# A minibinder against a Siphonobacter DUF2520 protein

Our starting design was a 66-residue minibinder with two helices and a strand, modelled against a DUF2520 domain-containing protein from an unclassified Siphonobacter.

The target: MPLTSLREQLSIYSDVEVKAGVFYPLQSISKKVELNWTEVPLCIEGEDEGVETLLIEIAKSISEEVYLINSSERLRLHLAAVWANNFPNHLWAITKELLAEQNLDFDLMRPIIKETFRKAMEAEHPAEVQTGPARRGDQSTMQKHQLLLEEQPQWSRLYSVLSESIMQWYL

The starting design: RRRLELEYASDDADEEDRREVVSSFASALKKVYETGTDEAMEELAEAQKEALRKLGVVPRVVEEGV

Structure prediction before any mutation:
Amino acid sequence: MPLTSLREQLSIYSDVEVKAGVFYPLQSISKKVELNWTEVPLCIEGEDEGVETLLIEIAKSISEEVYLINSSERLRLHLAAVWANNFPNHLWAITKELLAEQNLDFDLMRPIIKETFRKAMEAEHPAEVQTGPARRGDQSTMQKHQLLLEEQPQWSRLYSVLSESIMQWYL
Amino acid sequence: RRRLELEYASDDADEEDRREVVSSFASALKKVYETGTDEAMEELAEAQKEALRKLGVVPRVVEEGV
């Protein structure tokens, strides 16, 4: 459920002071995939101490990872989560389509995907383990890739933007 | 990111009411996230009413996963 304006909802309960709180699980939750709640970070904010304490108790009955996170911090966490989860998932969907064009199975990519996460999680900074033609300044390879993407202009734009971002990081 | 430890002190009657609210609310929240059904949302609404009735507090919760 999205956050609805508390003030709009209070118009229904004119004689009751409703105390609001936020329960924000930092996880991509899907109806098709079983979730282990105990490890999911649960981010809590309460309008007052009473609501906040109750939400903390509720959260601790669900997960071992409970945090007090205000609205500003939560927005930044969500932005970071989109980069950490939603965008990579889309890149893997594109990867599957690129392989399918050549009748190759996505399973070929599972080891490199797993290794990418492993190295990024273990490094002091993920930028330290960046590879690929953009990291190396290999213009010839990037040009060949763009030719292969000419019938997919949106993927070509993503390739360019990401490659430029990587090159800029290492200048 | 910050972690919290909850310290708890209560008398037994209040603690039982509070424990019941916590349990039913947690169960309802998990069902809303896992299923998103009208039944799960109705269960959450009932848990909110129970929290108000027993504890005088109504946490309105916004779920927004990644």
């Amino acid at each position: 459920m999205p956050l609805t304006s508390l003030r709009e909802q209070l118009s229904i309960y004119s004689d009751v002071e409703v105390k609001a709180g936020v329960f924000y699980p930092l996880q991509s939750i899907s109806k098709k995939v079983e979730l282990n709640w105990t490890e999911v970070p649960l981010c809590i904010e309460g309008e007052d101490e009473g609501v906040e304490t109750l939400l903390i108790e509720i959260a601790k009955s669900i997960s071992e990872e409970v945090y007090l996170i205000n609205s500003s911090e939560r927005l930044r966490l969500h932005l970071a989560a989109v980069w950490a989860n939603n965008f990579p998932n889309h890149l893997w969907a594109i990867t599957k389509e690129l392989l399918a064009e050549q009748n190759l199975d996505f399973d070929l990519m599972r080891p490199i995907i797993k290794e990418t996460f492993r190295k990024a999680m273990e490094a002091e900074h993920p930028a330290e383990v960046q590879t690929g033609p953009a990291r190396r300044g290999d213009q010839s390879t990037m040009q060949k890739h763009q030719l292969l993407l000419e019938e997919q202009p949106q993927w070509s734009r993503l390739y360019s933007v990401l490659s430029e971002s990587i090159m800029q990081w290492y200048l | 990111r910050r972690r919290l430890e909850l310290e708890y002190a209560s008398d037994d009657a209040d603690e039982e009411d509070r424990r019941e609210v916590v349990s039913s609310f947690a169960s309802a929240l998990k069902k809303v996230y896992e299923t998103g059904t009208d039944e799960a949302m109705e269960e959450l609404a009932e848990a909110q009413k129970e929290a108000l009735r027993k504890l005088g507090v109504v946490p309105r919760v916004v779920e927004e996963g990644v």

The binder's first helix laid Val22, Phe25, Ala26 and Leu29 across a hydrophobic patch formed by target Ile58, Ile62 and Phe23. Further along, binder Tyr33 nestled among target Phe23, Pro25, Ile29 and Trp37. The binder's strand ran beside target Gly21, while its N-terminal arginines formed salt bridges with target Glu65 and Glu73.

Every structure and binding change here came from computational prediction, and none was measured. Each mutant carried substitutions in the binder and was compared with its parent, the best design up to then, which we will call the working design.

## The first helix and the strand

When we introduced A26M and Y33I, what we saw was far looser predicted binding. The mutant could not be placed reliably on the target. Binder Ala26 had rested against target Ile62, and binder Tyr33 had hydrogen-bonded to the backbone of target Phe23. Crowding at the first site or loss of the aromatic ring at the second could have been responsible.

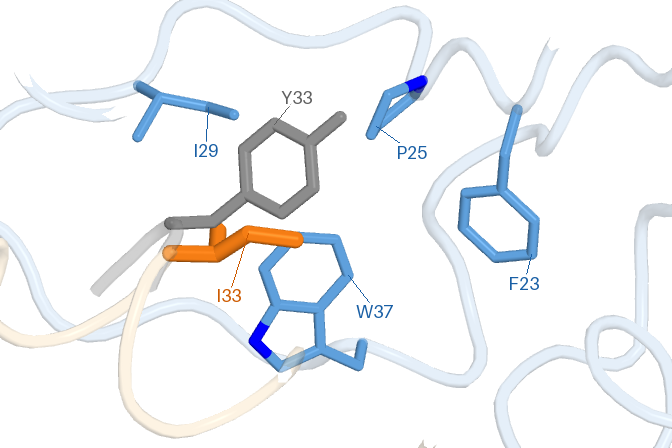
Y33I among target Phe23, Pro25, Ile29 and Trp37, with the old side chain gray, the new one orange and target residues blue. In every panel, a dashed line is a polar contact in that particular model; the text goes by what most predictions agree on, which may be fewer bonds.

As long as V62I and G65R were included, the binder was predicted to outbind the working design. Binder Val62 had only grazed the target's strand, whereas isoleucine formed backbone hydrogen bonds with target Gly21 and Phe23 and leaned on target Val22. Binder position 65 stayed marginal. Better strand pairing seemed the likely gain, although the substitutions were not separated. Both were carried forward.

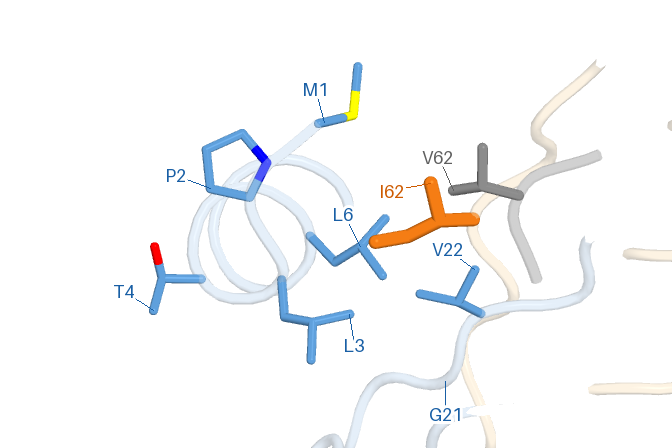
V62I near target Leu3, Leu6, Gly21 and Val22.

Next came A26N, E34N and I62L: a large predicted regression from the working design. No dependable pose emerged. The substitutions put a polar group where binder Ala26 had met target Ile62, replaced the glutamate that hydrogen-bonded to target Trp37, and removed a strand-favoring beta-branched residue. Any of these might have hurt.

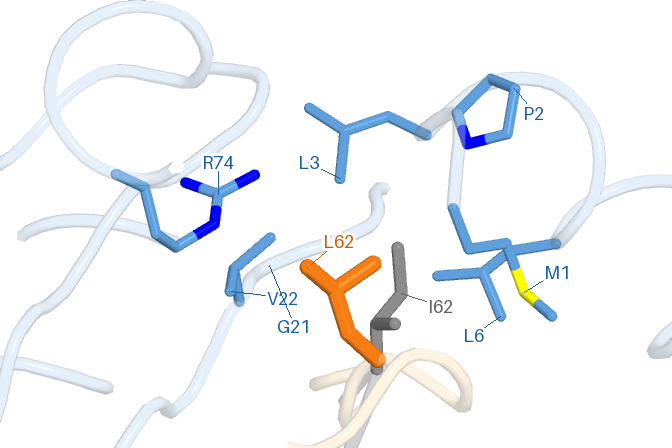
I62L laid onto the earlier pose, near target Leu3, Gly21, Val22 and Arg74.

With L52G and V61I introduced, we saw looser modelled binding. Binder Leu52 had contacted target Val16, while glycine merely brushed target Leu10. Binder position 61 still met target Phe23, but the pose shifted and binder Tyr33 lost its hydrogen bond there. Glycine removes a hydrophobic side chain and tends to destabilize helices, making it a plausible cause.

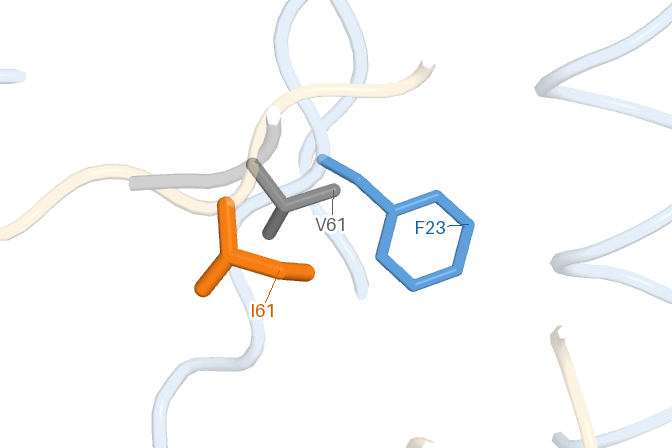
V61I beside target Phe23, with the old binder laid onto the new pose.

Carrying Y33Q and P59F, the binder was expected to underperform the working design badly. There was no trustworthy pose to inspect. Glutamine could hardly reproduce the tyrosine's broad contact with target Phe23, Pro25, Ile29 and Trp37, and phenylalanine may have been too bulky where proline had met target Leu54.

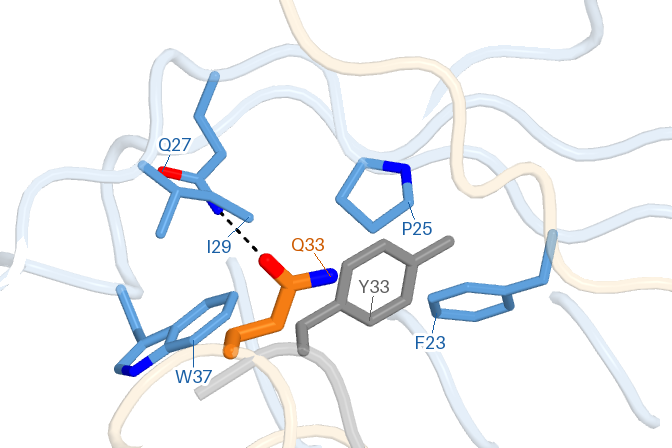
Y33Q among target Phe23, Pro25, Gln27, Ile29 and Trp37.

## The N-terminal loop and the helical face

Then L4P, on its own: a predicted improvement on the working design. Neither residue held a steady target contact in this comparison, so local contacts did not explain the result. Elsewhere, binder Met41 and Gln48 reached target Met1 and Leu6, while binder Val61 eased away from target Phe23. Proline may have helped by restricting the loop, and it was kept.

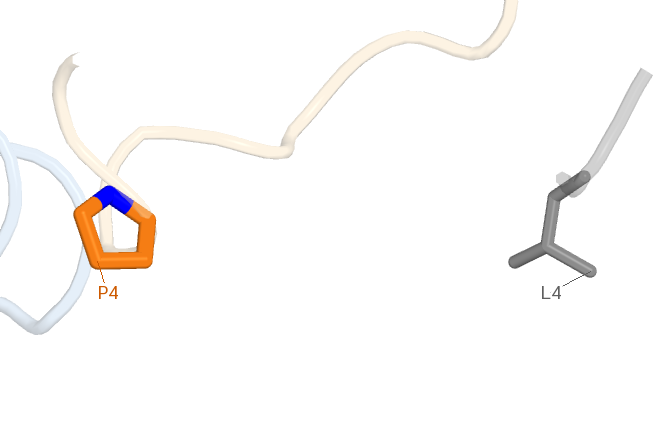
L4P with the old binder laid onto the new pose and no target residue near enough to draw.

When A26R and L52M went in, computed binding became much looser. The arginine hydrogen-bonded to target Ser61 and still touched target Ile62, while binder position 52 traded target Val16 for Val18. However, the binder shifted, and its Tyr33 lost hold of target Phe23. A new hydrogen bond apparently could not make up for a displaced helix.

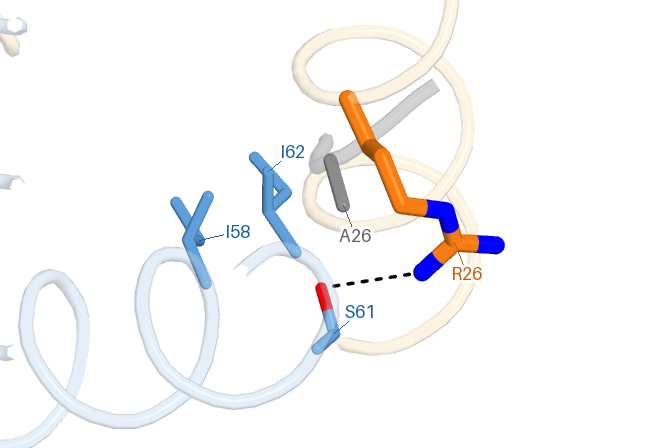
A26R beside target Ile58, Ser61 and Ile62.

With Y33F and V57L included, the binder was predicted to track the working design closely. Phenylalanine gave up the hydrogen bond to target Phe23 but retained the ring's contacts, suggesting that the ring mattered more than the hydroxyl. Binder Leu57 kept target Gly50 and lost target Val51, while the N-terminal loop gained contacts that may have offset these losses. Neither substitution was kept.

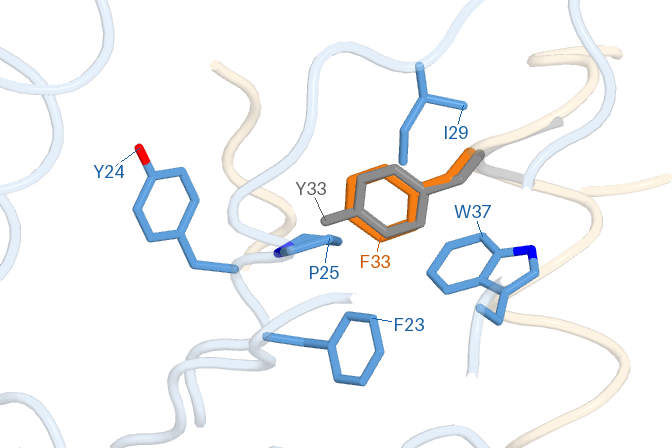
Y33F among target Phe23, Tyr24, Pro25, Ile29 and Trp37.

Next, Q48L, P59Q and V61G: a steep regression in predicted binding. The mutant found no convincing placement. Binder Gln48 had touched target Leu6, and binder Pro59 had sat against target Val51, Leu54 and Leu55. A polar glutamine probably suited that greasy patch poorly, and glycine may have slackened the strand, but their effects could not be separated.

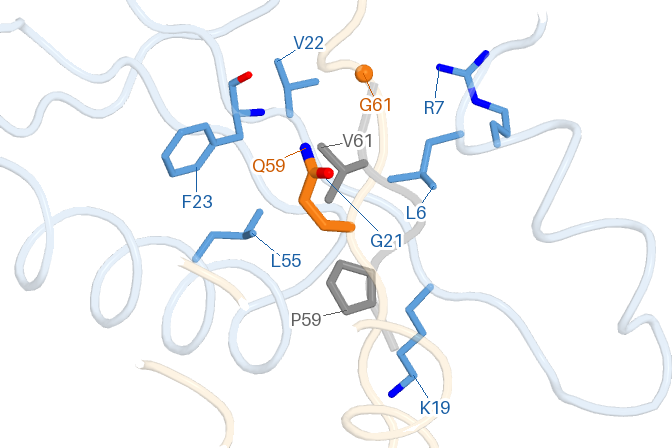
P59Q and V61G near target Lys19, Gly21, Phe23 and Leu55.

On introducing F25I, T35S and A51R, we saw far weaker modelled binding. Binder Ile25 still reached target Ile58, but Ser35 lost the backbone hydrogen bond to target Lys31, and Arg51 found no lasting partner where alanine had skimmed target Leu54. Binder Arg60 also lost its backbone pairing with target Gly21, so the disturbance extended into the strand.

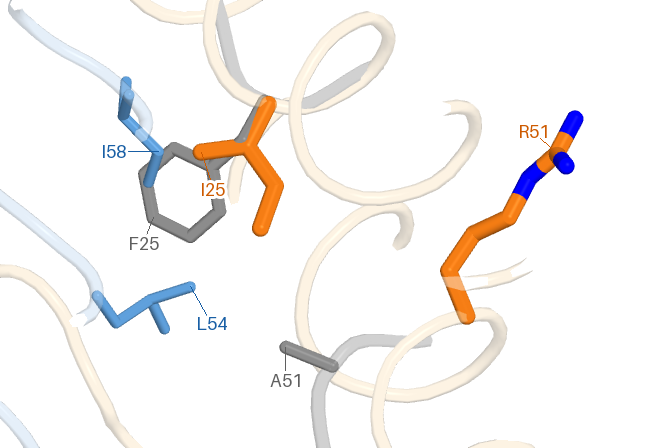
F25I and A51R with target Leu54 and Ile58.

## The strand and the neighboring target helix

With P59F alone, the binder was expected to underperform the working design. Phenylalanine kept target Leu55 and reached target Gly21, but gave up target Val51 and Leu54. The pose moved, separating binder Tyr33 from target Phe23. The site seemed too tight for a large ring.

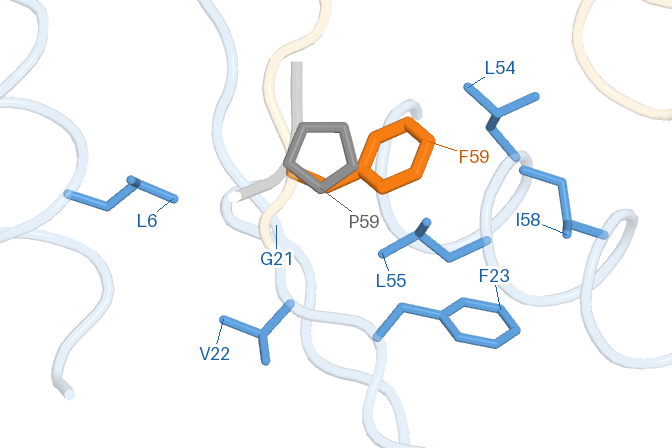
P59F near target Gly21, Leu54 and Leu55, with the old binder laid onto the new pose.

Then V61I by itself: essentially no predicted change from the working design. Isoleucine settled against target Leu55, which valine had only skirted, and it was not adopted. This tolerance pointed toward L52G as the trouble in the earlier pair, although the parent had since changed.

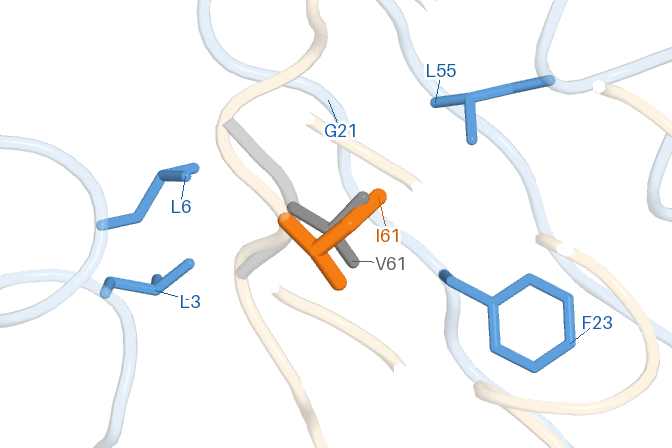
V61I among target Leu3, Leu6, Gly21, Phe23 and Leu55.

When we introduced R60E, predicted binding held about steady. Binder Arg60 had sat near the like charge of target Arg7, and glutamate turned that into a salt bridge while preserving backbone bonds to target Lys19 and Gly21. The backbone pairing apparently counted for more than the charge, though contacts lost elsewhere may have masked a benefit. Arginine stayed.

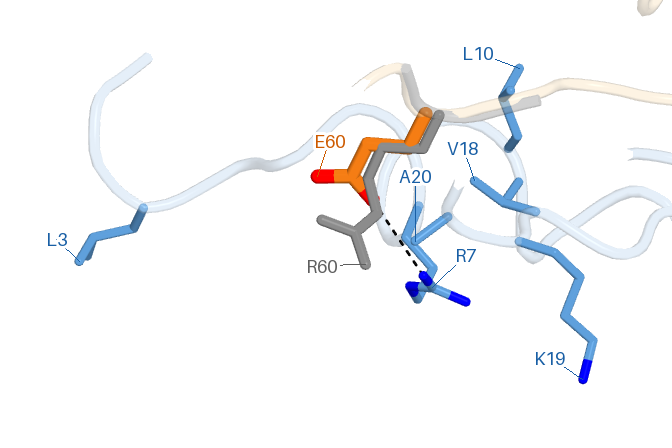
R60E near target Arg7, Val18, Lys19 and Ala20.

As long as V22S was present, the binder was predicted to fall far behind the working design. Binder Val22 had touched target Glu57 and Ile58, but serine retained only the latter. The binder moved, and its Tyr33 again parted from target Phe23. Valine's nonpolar bulk probably helped seat the whole helix.

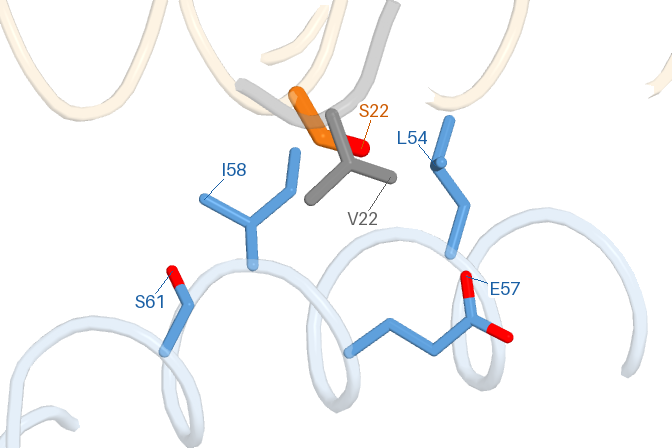
V22S facing target Leu54, Glu57, Ile58 and Ser61.

Next came S27T, V58H and P59V: a computed improvement on the working design. Binder Val58 had contacted only target Val18. Histidine spread across target Val16, Glu17 and Val18, hydrogen-bonded to the backbone of Val16, and paired its own backbone with target Lys19. Binder Val59 kept just target Val51, and binder Thr27 had no stable partner.

Farther away, binder Arg2 gained bonds to target Leu68 and Glu73. The extended strand pairing offered a plausible explanation, but no mutant isolated the histidine. All three substitutions were carried forward.

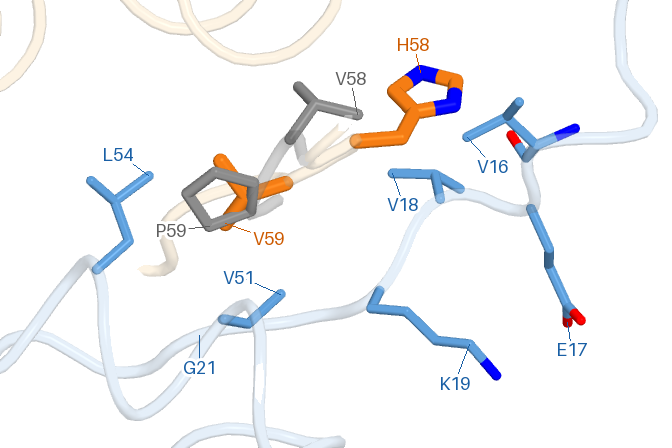
V58H and P59V along target Val16, Glu17, Val18, Lys19 and Val51.

## The aromatic pocket, the strand and the chain ends

Once Y33Q and E34D were introduced, we saw much looser predicted binding. Of the tyrosine's partners, glutamine kept only target Trp37, and the shorter aspartate lost the hydrogen bond to that same tryptophan. The pose shifted and N-terminal contacts fell away. This fitted a need for a ring at binder position 33, although aspartate may have contributed.

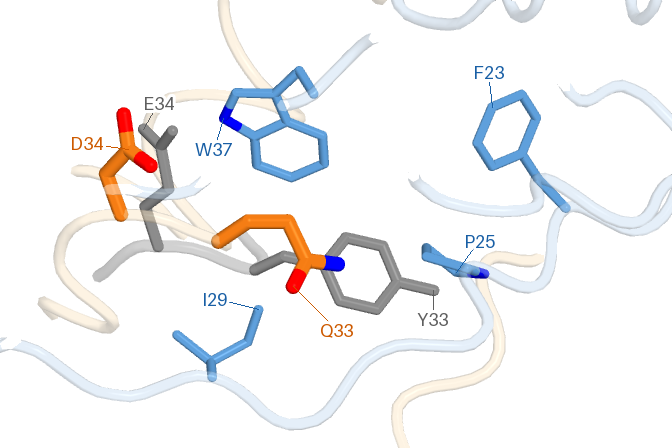
Y33Q and E34D beside target Phe23, Pro25, Ile29 and Trp37.

With R60K included, the binder was expected to stay roughly level with the working design. Lysine preserved the backbone bonds to target Lys19 and Gly21, as glutamate had. Binder Arg1 and Arg2 lost contacts at no evident cost, suggesting that these were secondary. The substitution was not retained.

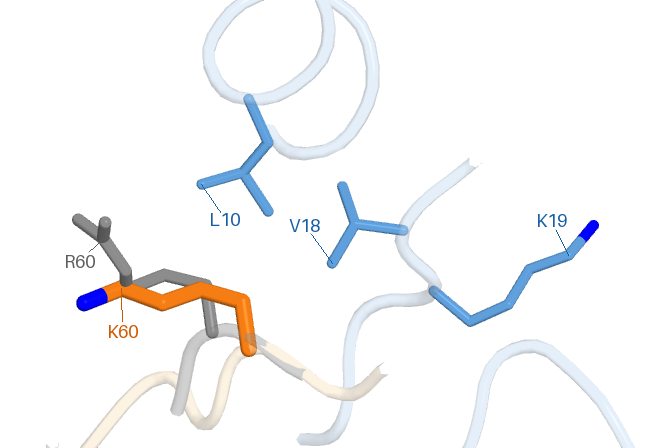
R60K near target Leu10, Val18 and Lys19.

Then R3W, F25L and V66M: a large modelled regression. Tryptophan forfeited binder Arg3's salt bridge with target Glu65 and its contact with target Tyr67. Binder Leu25 still met target Ile58, while binder Met66 exchanged target Tyr24 and Leu26 for Ser28 and Asn85. Both mutants lacking binder Phe25 had now fared poorly, but each carried other substitutions.

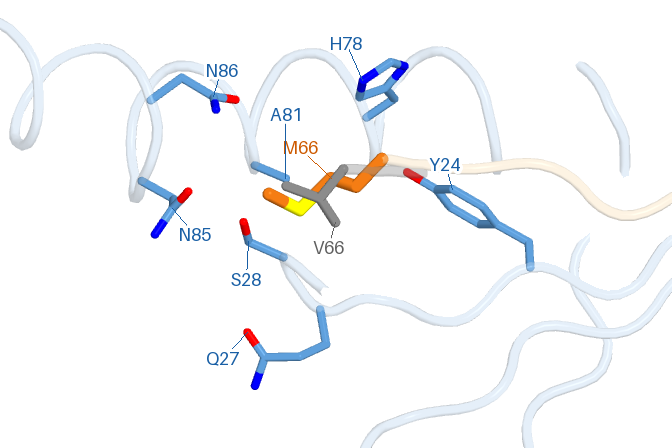
V66M among target Tyr24, Gln27, Ser28, Ala81 and Asn85.

When we combined L29Y and R60K, predicted binding was far looser. Binder Leu29 had touched target Phe23, and tyrosine extended to target Pro25 and Trp37, both partners of binder Tyr33. The pose shifted, Tyr33 lost its hydrogen bond, and binder Lys60 paired with target Gly21 and Phe23 instead of Lys19 and Gly21. Since R60K alone had been neutral, the bulkier tyrosine was the likely cause.

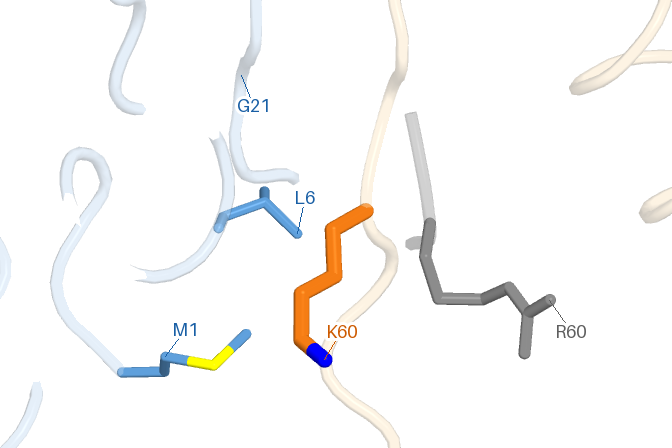
R60K near target Met1, Leu6 and Gly21, with the old binder laid onto the new pose.

## The whole interface

The best design overall carried L4P, S27T, V58H, P59V, V62I and G65R. It had a confidently modelled interface and was predicted to bind far better than the start.

Its sequence: RRRPELEYASDDADEEDRREVVSSFATALKKVYETGTDEAMEELAEAQKEALRKLGVHVRVIEERV

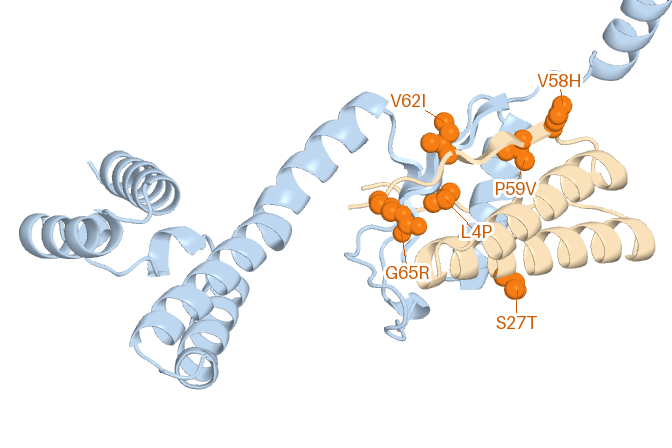
The final complex, with the target pale blue, the binder pale orange and side chains that differ from the start as orange spheres.

So what did this target want? The predictions favored a binder strand whose backbone paired with target Lys19, Gly21 and Phe23. The preferred version had histidine at binder position 58, a compact nonpolar residue at 59, and beta-branched residues at 61 and 62, while position 60 accepted either charge.

On the binder's first helix, they favored an aromatic ring at 33 against target Phe23, Pro25, Ile29 and Trp37, supported by binder Val22, Phe25, a small Ala26 and Leu29. Proline helped at binder position 4, and in the final pose it lay against target Ile56, Val66 and Leu68.

The predictions argued against serine at binder position 22, large rings at 59 and probably 29, and, less certainly, larger residues at 26 or glycine at 52 and 61. Extra contacts offered little when they came with a displaced helix or a strand out of register.